# Minibinder mutations against a Plakobranchidae gamma-glutamylcyclotransferase family protein

Target, a gamma-glutamylcyclotransferase family protein from Plakobranchidae: MTAAVTHLAFMYGTLKTTEANHKVLFSRDPAGVTFVGEGQTVDLYPLVVTTPFNIPFLLHKENAGKKIQGEIYQVSEATLRLLDEFEGHPDFYERRKVKAELLTDAALEPLGEGAKPVDVWLYCLPRFKKSLLDLPYLSIYRGDGVVAPEYKTYQPDVDGRLDKYLHEL

Starting minibinder: MSVVDKLDQALKERNFKEIARLLAEVEKSGDKIKFAFHKRMYLSPGAIENLTPENQKKYDEVYDKFMQ

All structures and binding effects were computed with a model rather than measured.

## 1. F37I

F37I lowered computed binding. In the parent, binder F37 in helix 3 rested against target F92, L162 and L166, whereas the mutant could not be placed reliably. In this background, the smaller, branched side chain may have fitted that hydrophobic patch less well.

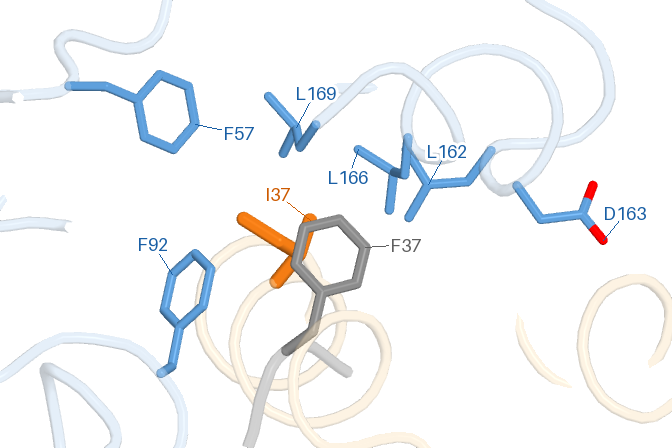
F37I near target F92, L162 and L166, with the old side chain gray, the new one orange and target residues blue. Here and below, any dashes link polar atoms that lie close in one sampled model; a bond that most other predictions lack is treated as absent in the text.

## 2. D8N/K34V

With D8N/K34V, computed binding went down. Binder D8 in helix 1 had hydrogen-bonded to target Y154 and touched P156, while K34 in helix 3 only grazed target D163 and L166. Both mutations removed a charge, but their effects could not be separated, and no dependable pose emerged.

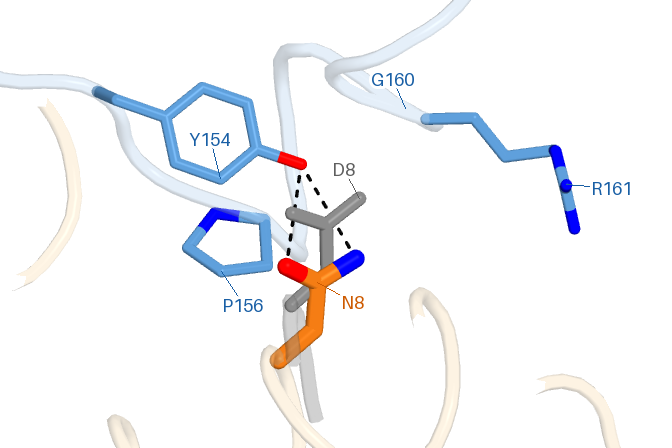
D8N near target Y154, P156 and R161.

## 3. I33W

I33W was expected to hurt binding. Binder I33 in helix 3 had lightly touched target D91 and L166. The mutant's placement was uncertain, perhaps because a bulky indole was hard to accommodate there.

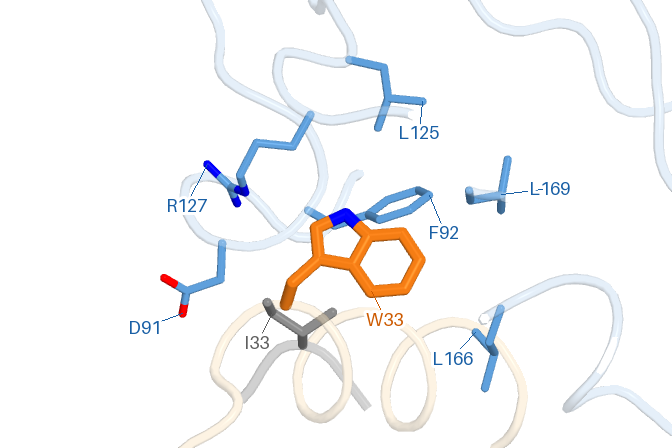
I33W near target D91, F92 and L166.

## 4. Y63N

Computed binding fell with Y63N. Binder Y63 in helix 4 had only brushed target V24, S27 and L82, yet the mutant lacked a reliable pose. The ring may have supported the binder's own packing, which a small polar amide would do poorly.

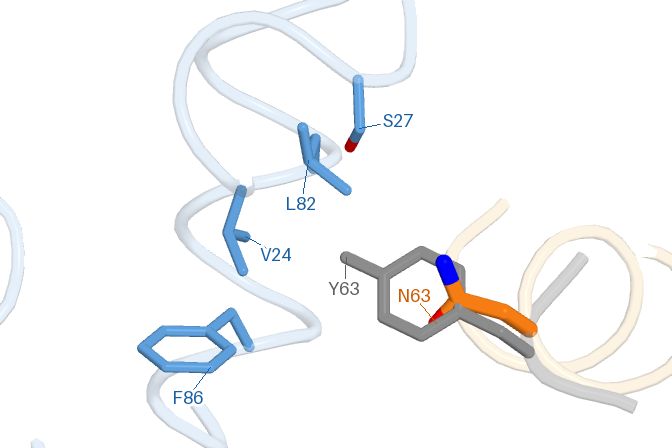
Y63N near target V24, S27 and L82.

## 5. F37M

F37M reduced computed binding and left the pose unresolved. Methionine preserved the hydrophobic character that binder F37 had presented to target F92, L162 and L166, so hydrophobicity alone was apparently insufficient.

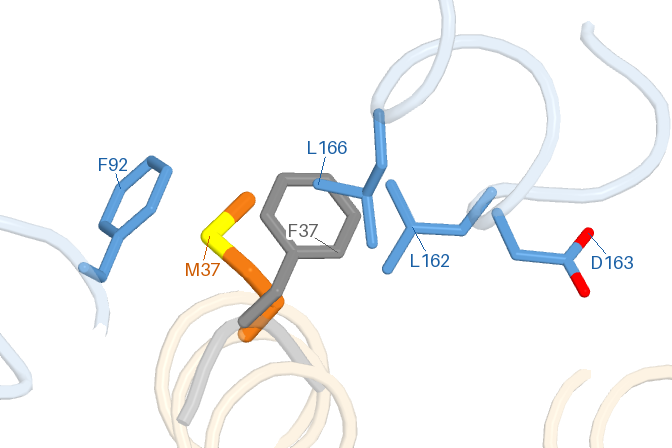
F37M near target F92, L162 and L166.

## 6. F37H

F37H was predicted to hurt binding, with no trustworthy placement. Histidine kept a flat ring at binder position 37, but its polar nitrogens were probably a poor match for target F92, L162 and L166.

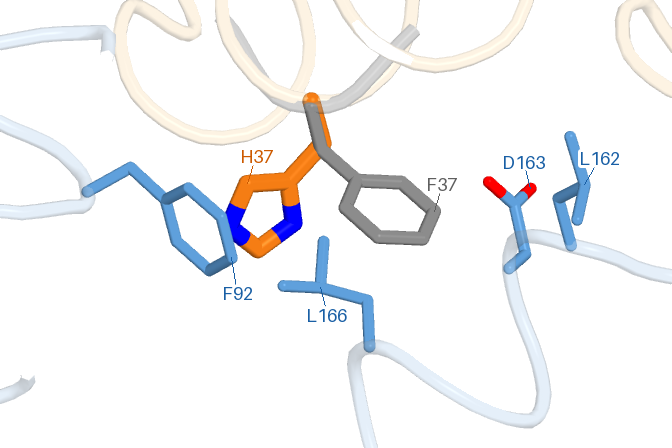
F37H laid onto the parent's pose, near target F92, L162 and L166.

## 7. F37L

Computed binding also went down with F37L. Leucine was chemically suited to target F92, L162 and L166, yet the complex was again poorly defined. The starting binder thus seemed sensitive to side-chain shape at this position.

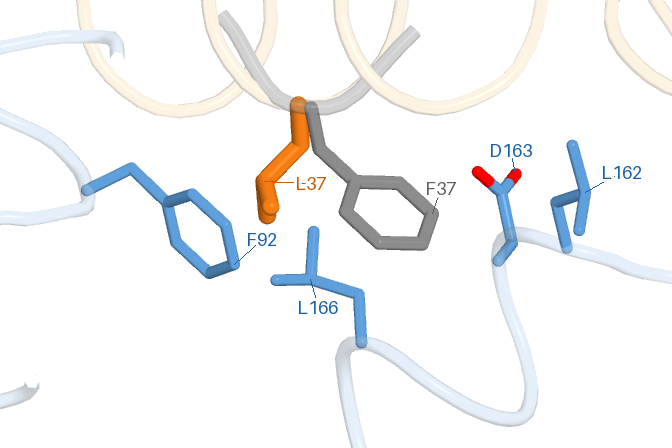
F37L laid onto the parent's pose, near target F92, L162 and L166.

## 8. E54K

E54K raised computed binding, and this mutant became the parent. Neither side chain at binder position 54, in helix 4, touched the target consistently. Elsewhere, binder L11, K12 and H38 gained contacts with target P156, D157 and D163, respectively, while binder S44 lost its hydrogen bond to target N21. The charge reversal presumably acted indirectly, though the contacts did not show how.

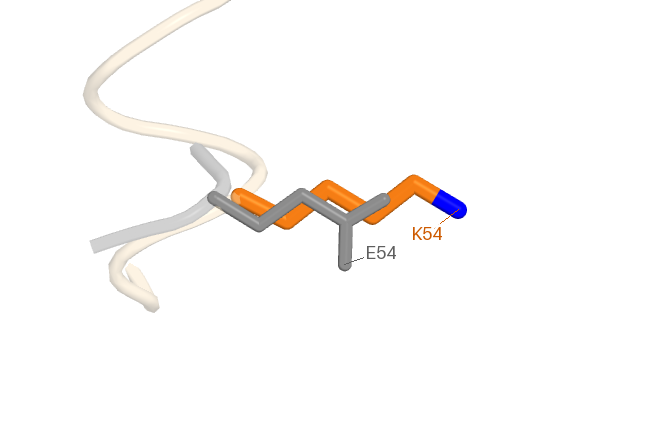
E54K, with no target residue close enough to be drawn.

## 9. K34T/S44G

K34T/S44G was expected to hurt binding. In the parent, binder K34 skimmed target L166, and binder S44, in the loop after helix 3, lay against target F86. The mutant had no reliable pose, and this pair alone could not reveal which mutation mattered.

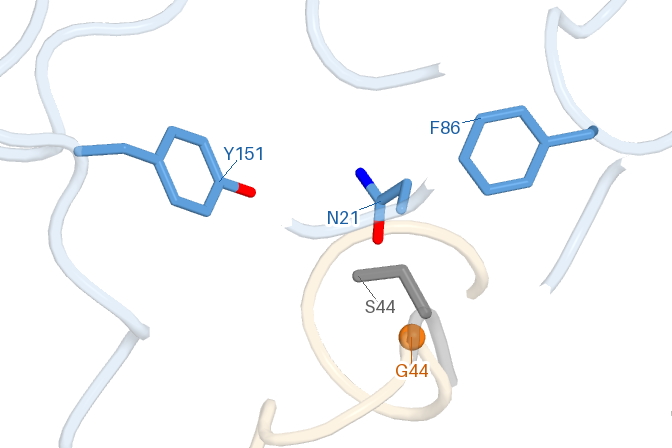
S44G near target N21, F86 and Y151.

## 10. S44G

S44G alone lowered computed binding, enough to account for the preceding decline. Glycine removed the binder side chain that had met target F86 and may have loosened the loop, consistent with the uncertain placement.

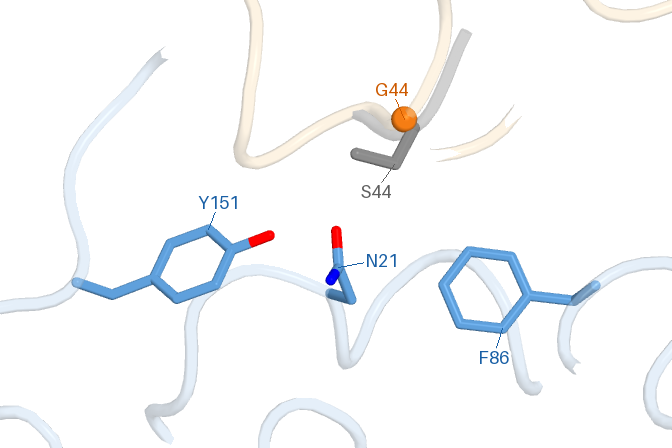
S44G as a single mutation, near target N21, F86 and Y151.

## 11. K34T

K34T left computed binding essentially unchanged, and the parent was retained. Threonine, like lysine, only grazed target L166. Binder D8 traded its contacts with target Y154 and P156 for one with R161, and binder R14 gained a salt bridge to target D157. These changes may have offset each other.

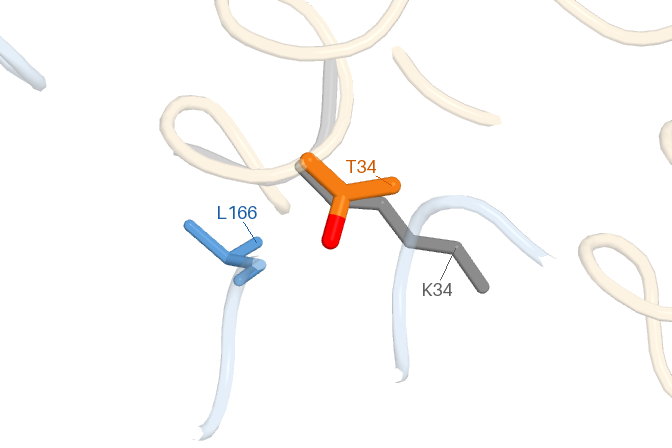
K34T near target L166.

## 12. K34T/F37I

Computed binding went up with K34T/F37I, and both mutations were carried forward. Binder I37 kept the phenylalanine's contacts with target F92, L162 and L166, while T34 made no lasting contact. Binder R14 paired with target D157, binder K39 hydrogen-bonded to the backbone of target E85, and binder M41 met target Y154. Binder D8 lost its contacts with target Y154 and P156.

Because K34T alone had been neutral, the gain appeared to require F37I, which had hurt in the starting design. Its effect therefore seemed to depend on E54K, K34T or both.

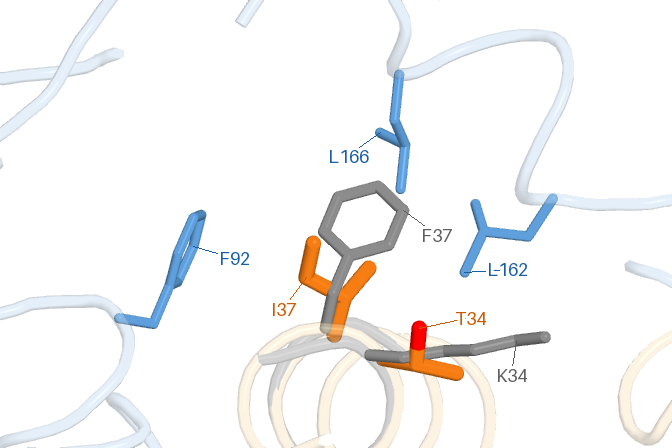
K34T/F37I near target F92, L162 and L166.

## 13. Y42F

Y42F increased computed binding substantially, giving a new parent. Binder Y42 in helix 3 had rested on target Y154 and P156, but F42 made no persistent target contact, and the binder shifted. Binder D8 regained its hydrogen bond to target Y154 and its contact with P156, while binder K12 replaced R14 in the salt bridge to target D157. Binder L11 and I37 lost touch with target P156 and F92, respectively. Removing the hydroxyl may have permitted a better overall seating.

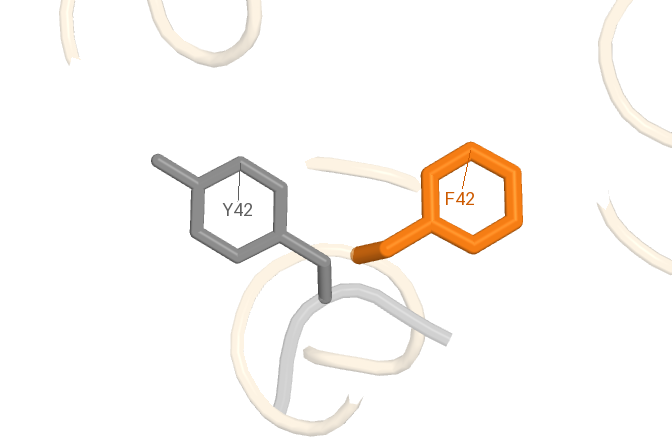
Y42F with the old binder laid onto the new pose and no target residue close enough to be drawn.

## 14. R40L/Y63Q

R40L/Y63Q sharply reduced computed binding. Binder R40 in helix 3 had packed against target F86, hydrogen-bonded to its backbone and formed a salt bridge with target E87. Binder Y63 had lain against target R28. Leucine could supply neither polar interaction, and glutamine lacked the ring, so either mutation could have caused the loss of a defined pose.

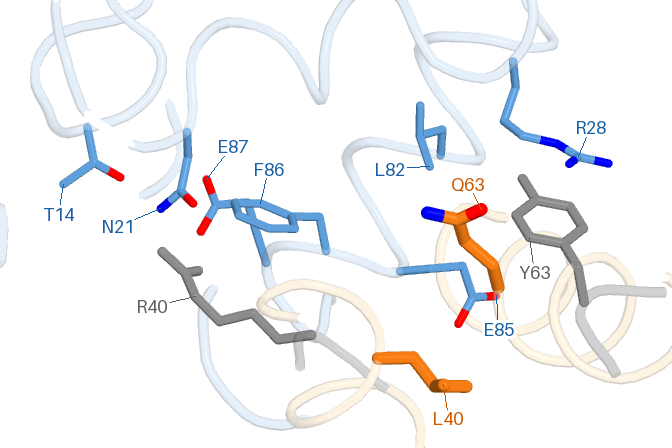
R40L/Y63Q laid onto the parent's pose, near target R28, F86 and E87.

## 15. P45F

P45F was expected to hurt binding. The binder's loop proline had nestled against target N21, K23 and V24, whereas phenylalanine made no stable contact. Binder S44 and A47 picked up target N21 and K23, and binder V4 moved from target R161 to D163, but the D8 hydrogen bond and K12 salt bridge to the target disappeared. Proline's compact, rigid ring probably suited this turn better.

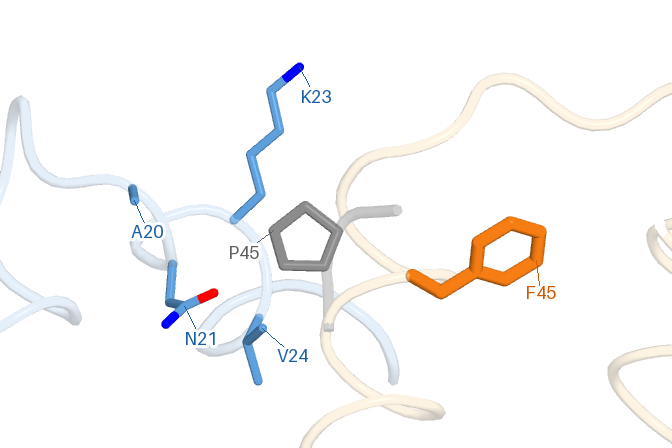
P45F near target N21, K23 and V24.

## 16. Y59W/D60E

Computed binding dropped steeply with Y59W/D60E. In helix 4, binder Y59 had just reached target R28, and binder D60 had formed a salt bridge with it. The mutant could not be positioned reliably. Both mutations preserved chemical class but added size, suggesting a tight geometric requirement at one or both positions.

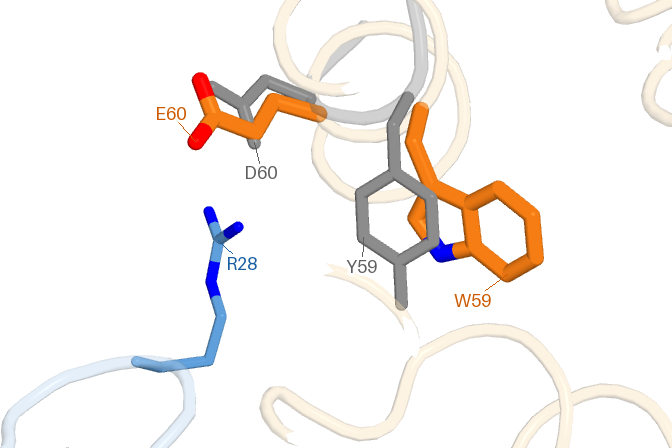
Y59W/D60E laid onto the parent's pose, near target R28.

## 17. V4Q

V4Q made little difference to computed binding and was not retained. Glutamine in binder helix 1 lay against target R161 as valine had. The hydrogen bond from binder D8 to target Y154 and the salt bridge from binder K12 to target D157 were lost, suggesting that neither was indispensable.

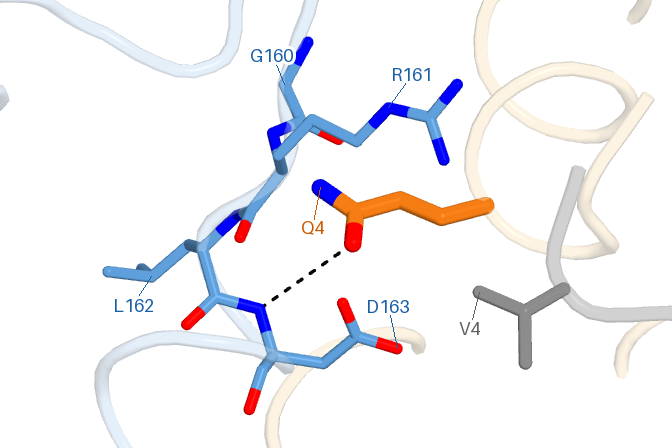
V4Q near target R161, L162 and D163.

## Final design and target preferences

The best design, K34T/F37I/Y42F/E54K, had a confidently modelled interface and far better computed binding than the start.

Final sequence: MSVVDKLDQALKERNFKEIARLLAEVEKSGDKITFAIHKRMFLSPGAIENLTPKNQKKYDEVYDKFMQ

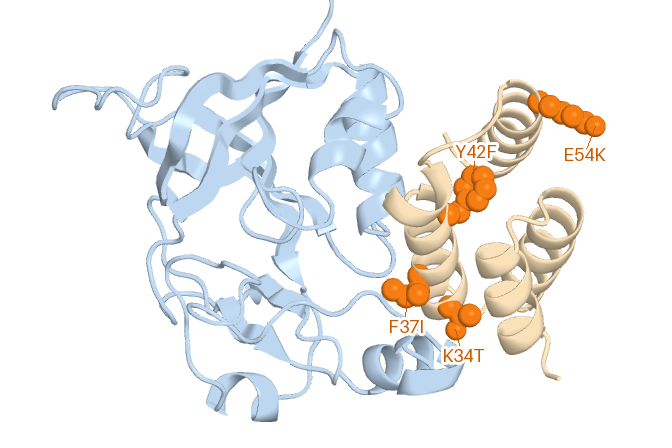
The final complex, with the target pale blue, the binder pale orange and the K34T, F37I, Y42F and E54K side chains as orange spheres.

The predictions favored an interface centered on binder helix 3. Hydrophobic I33 and I37 covered target L166, with I37 also reaching L162, while binder M41 met target Y154 and binder L43 met target L82, E85 and F86. Basic binder residues K32, K39 and R40 paired with target D91, E85 and E87, respectively. At the edges, binder P45 fitted against target N21, K23 and V24, and acidic binder E49 and D60 paired with target K23 and R28. Helix 1 contacts with target Y154, D157 and R161 appeared more adjustable.

The predictions also favored binder F42 and K54, although neither consistently touched the target, and I37 only in the altered background. They disfavored tryptophan at binder position 33, glycine at 44, phenylalanine at 45 and asparagine at 63, along with D8N/K34V and especially R40L/Y63Q and Y59W/D60E.